The target is a bacterial glyoxalase: MEFSHTIIYVQNVEKTMRFYVEAFGFEGIFVHESGLYGELETGGTKLAFAGESMAETNFTVPIVPNRPKSDPAGMELVFTVDNVSDAYETAVSKGAAPLSEPVQKPWGQVVAYVRDINGVLIELASRM

The starting binder is a nanobody, numbered sequentially along its chain: EVQLVESGGGLVQAGGSLRLSCAASGFTVSNRFVDWYRQAPGKQRVVVASIFGFAAIYYSNSVKGRFTISRDNAKNTVYLQMNSLKPEDTAVYYCAAYIYSRSSRKYLAYWGQGTQVTVSS

Backbone model:
């Protein structure tokens, strides 16, 4: 068994892809011509975005949509970066919502939190 | 070698049905992105149906409710069932697969040669 993809349902896949490229420096490796699916290169496991309408074709239970004005889903994405302060400032300048400024934790790691343009919780964390 | 071979095209009267097949070799269609495109005379090639690796399915608005894409993993084949055909469905139909290349770290697209569908009024 292999953890191949994380898929986040969003209203606008191409806009979300551009945000992740600009805010976090990822590379887009695929956007389907329908505009309803795209993938980022993120190391081992791929981070992907799908249009919310595609959830309805796959299963019958409704999803709770990601929205910037709602509470974030009970998950987060953690991106390891060399300079958390620079990454935080860049992300906010590109449209991420600030949530917690960079701070050093008791275990020595520097962390910051933002929400992406869909309201998804993002942690930026230094290497240990 | 990756190959895709379409079949099942032909001439049909409006209101009729056809089933297109896309037989794959050199890779497995399970867990792959496979599309049906069509290109009408003088028009750009457009996607009409897609089956994504985790069974998510897309249809363009022009074919939704009339066309059904499906996959038979045992035969390594993707199908397009086309019902209630209209003259505006006349086109060359192509299947395409997108396969992740670990060496280039990108998806590469592979295309079949196409099969003609002609719907007479």
């Amino acid at each position: 068994m292999e953890f191949s993809h994380t898929i986040i349902y969003v209203q606008n896949v191409e806009k979300t892809m551009r945000f992740y490229v600009e805010a976090f420096g990822f590379e887009g490796i695929f956007v389907h011509e329908s505009g309803l699916y795209g993938e980022l290169e993120t190391g081992g496991t791929k981070l992907a975005f799908a249009g919310e309408s595609m959830a309805e074709t796959n299963f019958t239970v409704p999803i709770v949509p990601n929205r910037p004005k709602s509470d974030p889903a009970g998950m987060e994405l953690v991106f390891t970066v060399d300079n958390v302060s620079d990454a935080y400032e860049t992300a906010v300048s590109k449209g991420a919502a600030p949530l917690s400024e960079p701070v050093q934790k008791p275990w020595g790691q520097v962390v910051a939190y933002v929400r992406d343009i869909n309201g998804v919780l993002i942690e930026l964390a230094s290497r240990m | 070698e990756v190959q895709l071979v379409e079949s099942g095209g032909g001439l049909v009267q409006a209101g009729g049905s056809l089933r297109l097949s896309c037989a794959a070799s050199g890779f497995t269609v399970s867990n792959r992105f496979v599309d049906w495109y069509r290109q009408a005379p003088g028009k750009q090639r457009v996607v009409v149906a897609s089956i994504f690796g985790f069974a998510a399915i897309y249809y363009s608005n022009s074919v939704k409710g009339r066309f059904t894409i499906s996959r038979d993993n045992a035969k390594n084949t993707v199908y397009l069932q086309m019902n209630s055909l209209k003259p505006e469905d006349t086109a060359v139909y192509y299947c395409a697969a997108y396969i992740y290349s670990r060496s280039s770290r990108k998806y590469l697209a592979y295309w079949g040669q196409g099969t003609q569908v002609t719907v007479s009024s």

Every structure and outcome here comes from prediction, and none has been measured.

In round 1, what happens on changing binder alanine 55 to threonine and isoleucine 57 to tyrosine? Both CDR2 residues graze target Asn58, and Ile57 also brushes target Thr57.

Result: The calculation disfavors the pair, so the starting design remains the template, the basis for further substitutions. No reliable pose emerges, perhaps because the added bulk fits poorly.

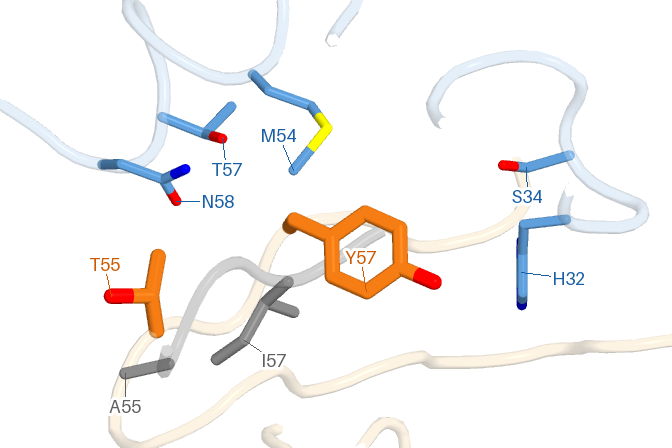
Binder alanine 55 to threonine and isoleucine 57 to tyrosine, with old side chains gray, new ones orange, and target residues, including Thr57 and Asn58, blue. These views use one predicted model apiece and draw its polar contacts as dashes; a bond that most other predictions lack is treated as absent in the text.

How does round 2 fare, taking binder phenylalanine 52 to leucine, phenylalanine 54 to valine and alanine 55 to aspartate? In CDR2, Phe52 rests against target His32, Tyr37 and Met54, Phe54 meets target Ile7, and Ala55 grazes target Asn58.

Result: This set is strongly disfavored and has no dependable pose. Lost hydrophobic surface or the new charge could be responsible.

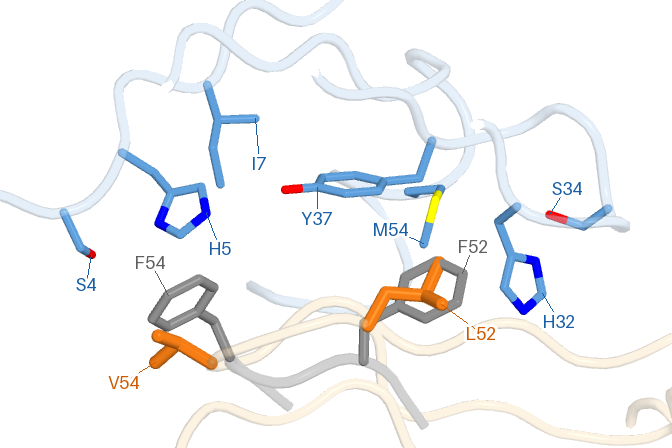
Binder phenylalanine 52 to leucine and phenylalanine 54 to valine, with target Ile7, His32, Tyr37 and Met54.

What follows in round 3 from changing binder tyrosine 107 to histidine? This CDR3 tyrosine lies against target Ile29, Phe30 and Glu39, hydrogen bonding to the glutamate.

Result: Histidine is disfavored, and the binder's placement becomes uncertain. The smaller ring probably cannot both cover the hydrophobic pair and reach the glutamate.

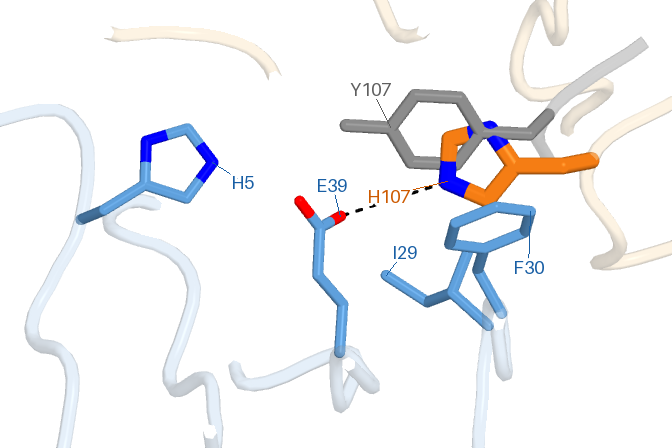
Binder tyrosine 107 to histidine, with target Ile29, Phe30 and Glu39.

Round 4 changes binder phenylalanine 52 to proline. What comes of replacing the ring that meets target His32, Tyr37 and Met54?

Result: The calculation disfavors proline and settles on no clear pose. Proline has little reach and may distort the CDR2 backbone.

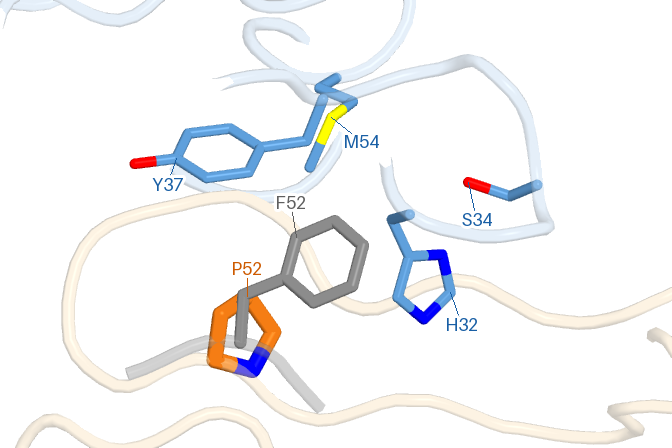
Binder phenylalanine 52 to proline, with target His32, Tyr37 and Met54.

What about round 5, binder phenylalanine 52 to methionine with tyrosine 107 to aspartate? The first ring contacts target His32, Tyr37 and Met54, the second target Ile29, Phe30 and Glu39.

Result: The pair is heavily disfavored, leaving no trustworthy pose. Both rings are gone, and aspartate may repel target Glu39, but these effects cannot be separated.

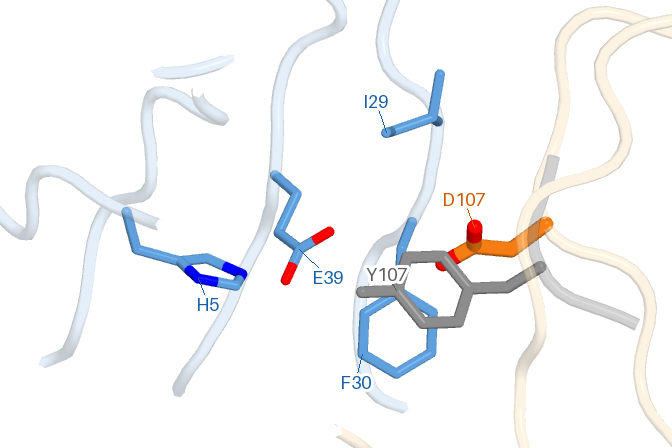
Binder tyrosine 107 to aspartate, with target Ile29, Phe30 and Glu39.

Round 6 takes binder isoleucine 57 to serine. How does the design respond, given that isoleucine skims target Thr57 and Asn58?

Result: The calculation is essentially indifferent, and the template stays. Serine still brushes target Thr57, suggesting that the larger side chain contributes little.

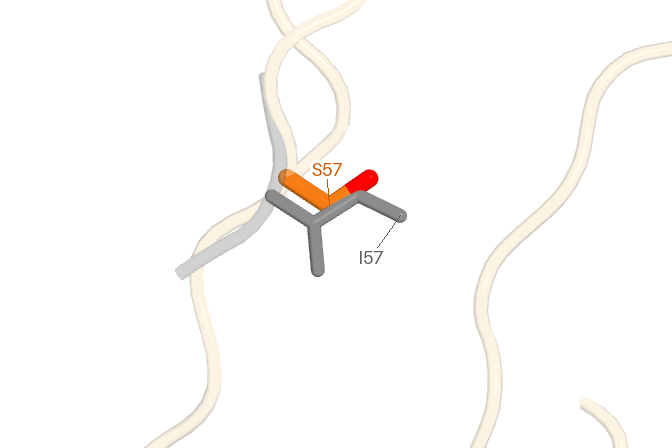
Binder isoleucine 57 to serine, with no target residue near enough to draw.

In round 7, what is the effect of binder serine 50 to leucine? This CDR2 serine hydrogen bonds to target His32.

Result: Leucine is disfavored. No reliable pose is found, plausibly because a bulky hydrocarbon cannot replace the hydrogen bond.

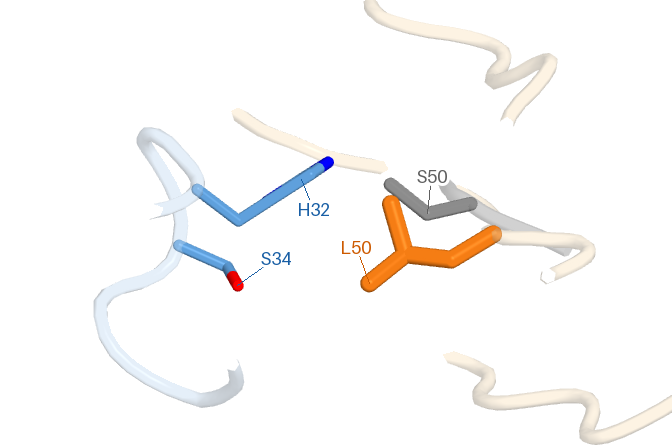
Binder serine 50 to leucine, with target His32 and Ser34.

Round 8 combines binder phenylalanine 33 to threonine and valine 34 to methionine in CDR1 with alanine 109 to lysine in CDR3. Only Phe33 has steady contacts, with target Phe30 and Tyr37. What happens?

Result: The calculation favors the trio, which becomes the template. Thr33 keeps target Phe30 but loses target Tyr37, Met34 makes no steady contact, and Lys109 forms a salt bridge with target Glu33. Binder Phe52, Tyr98 and Tyr100 gain packing against target Leu36, His32 and Glu41 respectively, while binder Tyr107 loses its packing against target Glu39. The charge pair or the resettled interface may help, but no substitution is tested alone.

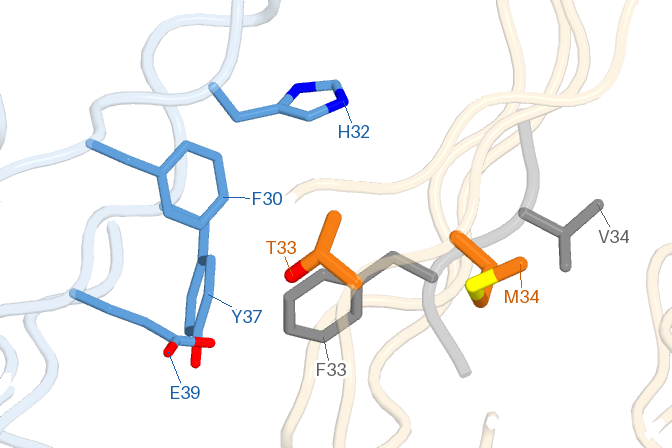
Binder phenylalanine 33 to threonine and valine 34 to methionine, with target Phe30 and Tyr37.

How does round 9 go, pairing binder serine 50 to leucine with isoleucine 57 to histidine? Ser50 hydrogen bonds to target His32, and Ile57 now grazes target Met54 and Thr57.

Result: The combination is disfavored. Leu50 touches target His32 without the hydrogen bond, His57 skims target Thr57 and Asn58, and binder Tyr58 loses target Ser34. Together with round 7, this suggests that the serine's bond matters.

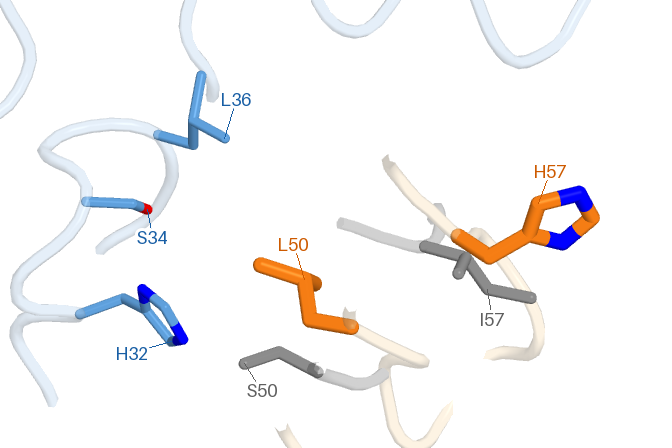
Binder serine 50 to leucine and isoleucine 57 to histidine, with target His32, Ser34 and Leu36.

What does round 10 bring, with binder phenylalanine 52 to leucine and alanine 56 to isoleucine? Phe52 contacts target His32, Leu36, Tyr37 and Met54, while its CDR2 neighbor Ala56 scarcely reaches target Met54 and Asn58.

Result: The pair is favored and carried forward. Leu52 retains target His32 and Tyr37, Ile56 nestles against target Ile7, Tyr37 and Met54, and binder Tyr107 regains its packing against target Glu39. Isoleucine may fill a hydrophobic patch that the smaller leucine leaves accessible.

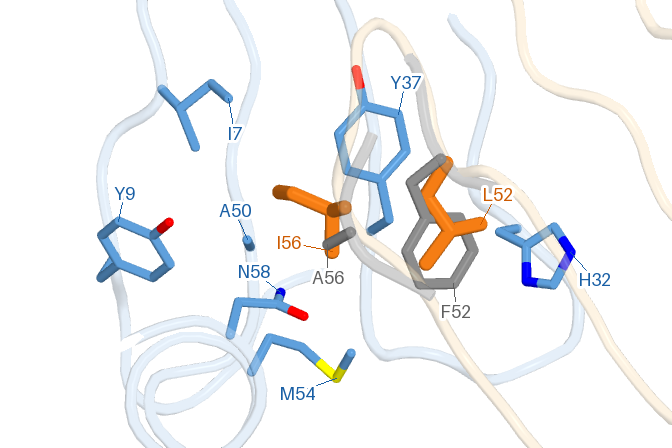
Binder phenylalanine 52 to leucine and alanine 56 to isoleucine, with target Ile7, His32, Tyr37 and Met54.

In round 11, how does binder phenylalanine 54 to valine fare alone? In this template, the ring only brushes target Ser4 and His5.

Result: Favored by the calculation, valine joins the template. It sits against target His5, where a compact side chain seems to fit better. Round 2 also included Leu52 and Val54, so its outcome may reflect Asp55 or the absence of later substitutions such as Ile56.

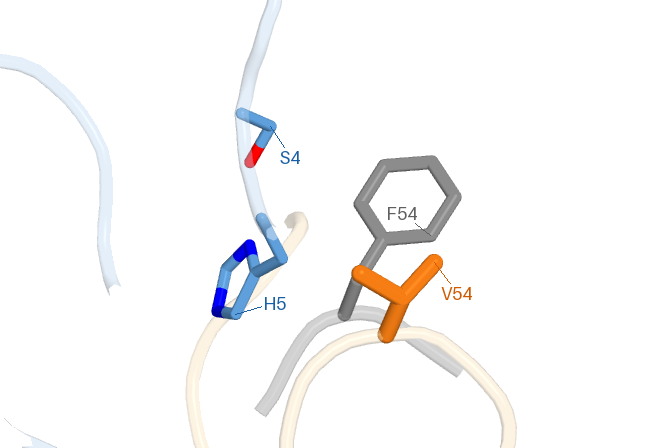
Binder phenylalanine 54 to valine, with target Ser4 and His5.

Round 12 changes binder arginine 32 to lysine in CDR1 and leucine 108 to aspartate in CDR3. Neither original residue steadily contacts the target. What is the outcome?

Result: The pair is neither favored nor disfavored, and the template is kept. The new residues also lack steady contacts, and binder Val47 loses target Glu33 at no evident cost.

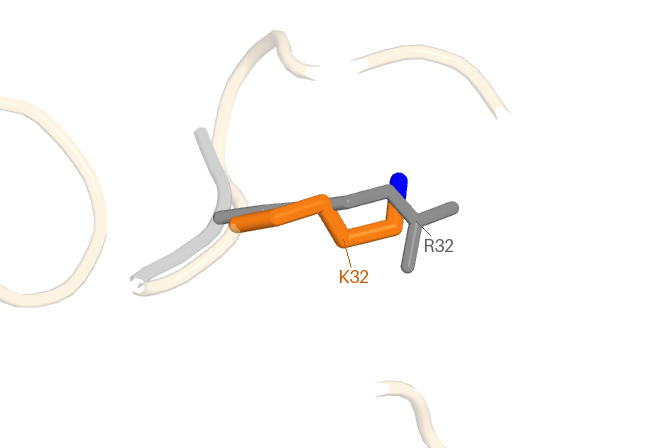
Binder arginine 32 to lysine, with no target residue near enough to draw.

And round 13, binder arginine 102 to glutamine? This CDR3 arginine lightly touches target Glu41 and Gly43.

Result: The calculation shows no real preference, so arginine stays. Glutamine has no steady contact, implying that those light touches matter little.

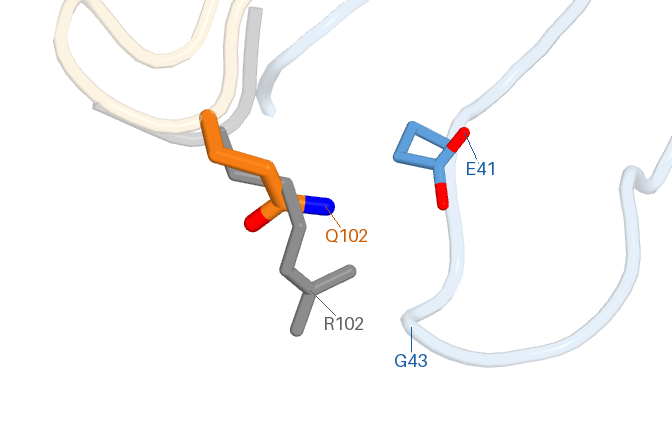
Binder arginine 102 to glutamine, with target Glu41 and Gly43.

What happens in round 14, with binder threonine 33 to lysine and isoleucine 56 to methionine? Thr33 rests on target Phe30, and Ile56 on target Ile7, Tyr37 and Met54.

Result: The calculation strongly disfavors the pair. Both positions keep their partners, Lys33 adds packing and a salt bridge with target Glu39, and Met56 adds target Tyr9. Binder Leu52 gains target Phe30, binder Tyr100 trades target Gly28 and Glu41 for Ile29, and binder Asp35 loses its packing against target His32. Those losses may count, but the contacts do not readily explain so large a drop.

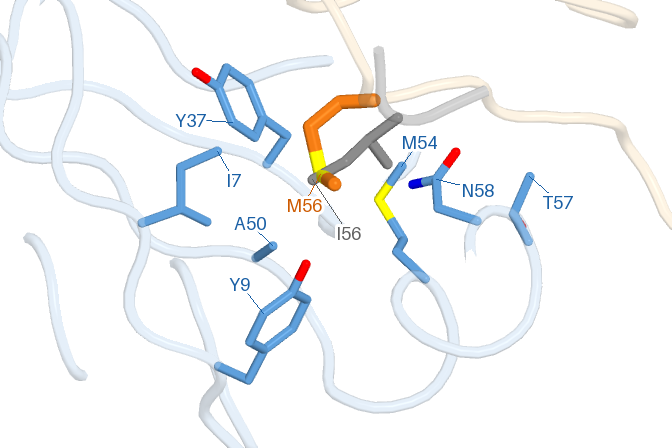
Binder isoleucine 56 to methionine, with target Ile7, Tyr9, Tyr37 and Met54.

Round 15 takes binder asparagine 31 to tyrosine, aspartate 35 to arginine and arginine 102 to asparagine. In CDR1, Asn31 grazes target Ser4 and His5, while Asp35 lies against target His32 and hydrogen bonds to it. Arg102 brushes target Glu41 and Gly43. How does this set compare?

Result: It is strongly disfavored, with no dependable pose. Placing a long, positive side chain beside target His32 is the likeliest cause, though that substitution is not isolated.

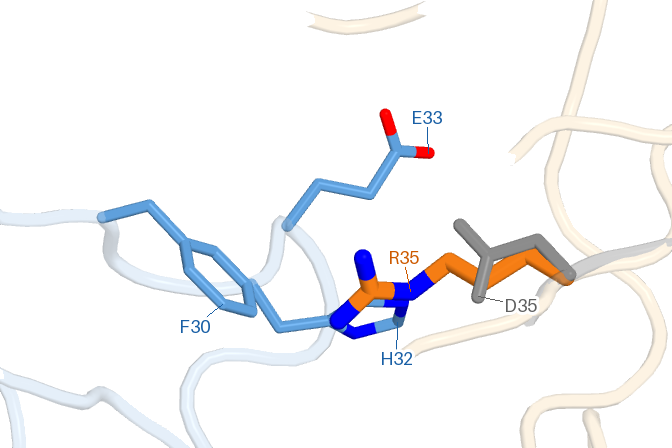
Binder aspartate 35 to arginine, overlaid on the template's pose, with target Phe30, His32 and Glu33.

In round 16, what comes of binder leucine 52 to valine? The leucine contacts target His32 and Tyr37.

Result: Valine is disfavored. It keeps both partners, but binder Tyr98 loses target His32, hinting that the shorter side chain supports this region less well.

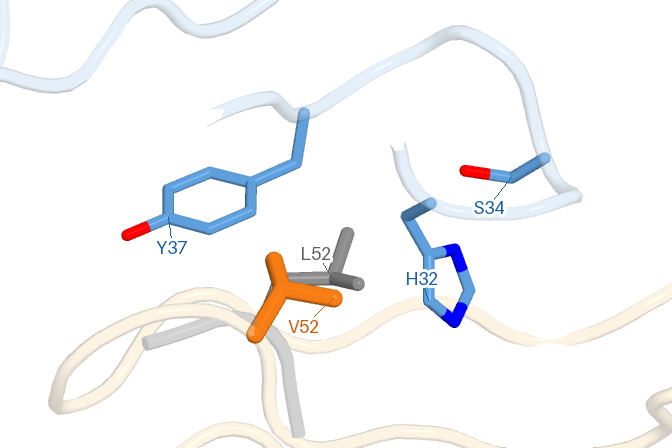
Binder leucine 52 to valine, with target His32, Ser34 and Tyr37.

The best design, strongly favored over the start and confidently modelled at the interface, carries the substitutions of rounds 8, 10 and 11: EVQLVESGGGLVQAGGSLRLSCAASGFTVSNRTMDWYRQAPGKQRVVVASILGVAIIYYSNSVKGRFTISRDNAKNTVYLQMNSLKPEDTAVYYCAAYIYSRSSRKYLKYWGQGTQVTVSS

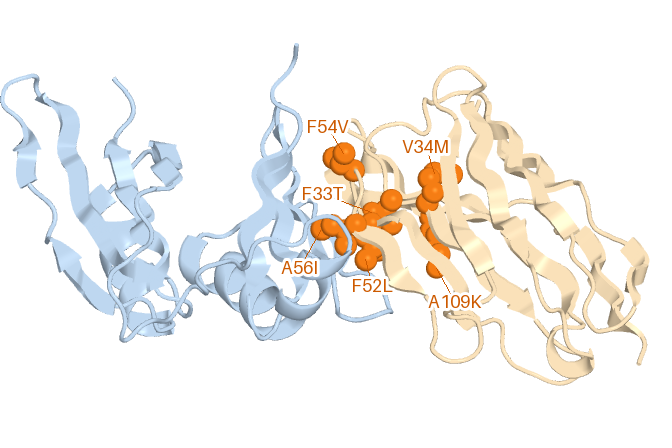
The whole final complex, with the target pale blue, the binder pale orange and side chains that differ from the start as orange spheres.

Against this target, the predictions favor polar partners for target His32 and Glu33, flanked by hydrophobic packing. Binder Asp35 and Ser50 supply short hydrogen-bonding side chains for the histidine, while the binder's framework Tyr37 bonds to the glutamate. Binder Lys109 belongs to a favored set, although its salt bridge is absent from the final model.

In CDR2, they favor aliphatic side chains of fitting size: Leu52 against target His32 and Tyr37, Val54 against target His5, and Ile56 against target Ile7, Tyr37 and Met54. Nearby, binder Tyr58 covers target Ser34 and Leu36. Binder Thr33, Tyr98 and Tyr107 gather around target Phe30, with Tyr107 also hydrogen bonding to target Glu39, and binder Tyr100 meets target Gly28 and Glu41.

The predictions argue against leucine at binder position 50, proline or valine at 52, and histidine at 107. Arginine at 35, aspartate at 55 or 107, Thr55 with Tyr57, and Lys33 with Met56 are suspect only from combined substitutions. Binder positions 32, 57, 102 and 108 tolerate some change, and an extra modelled salt bridge is no guarantee of better predicted binding.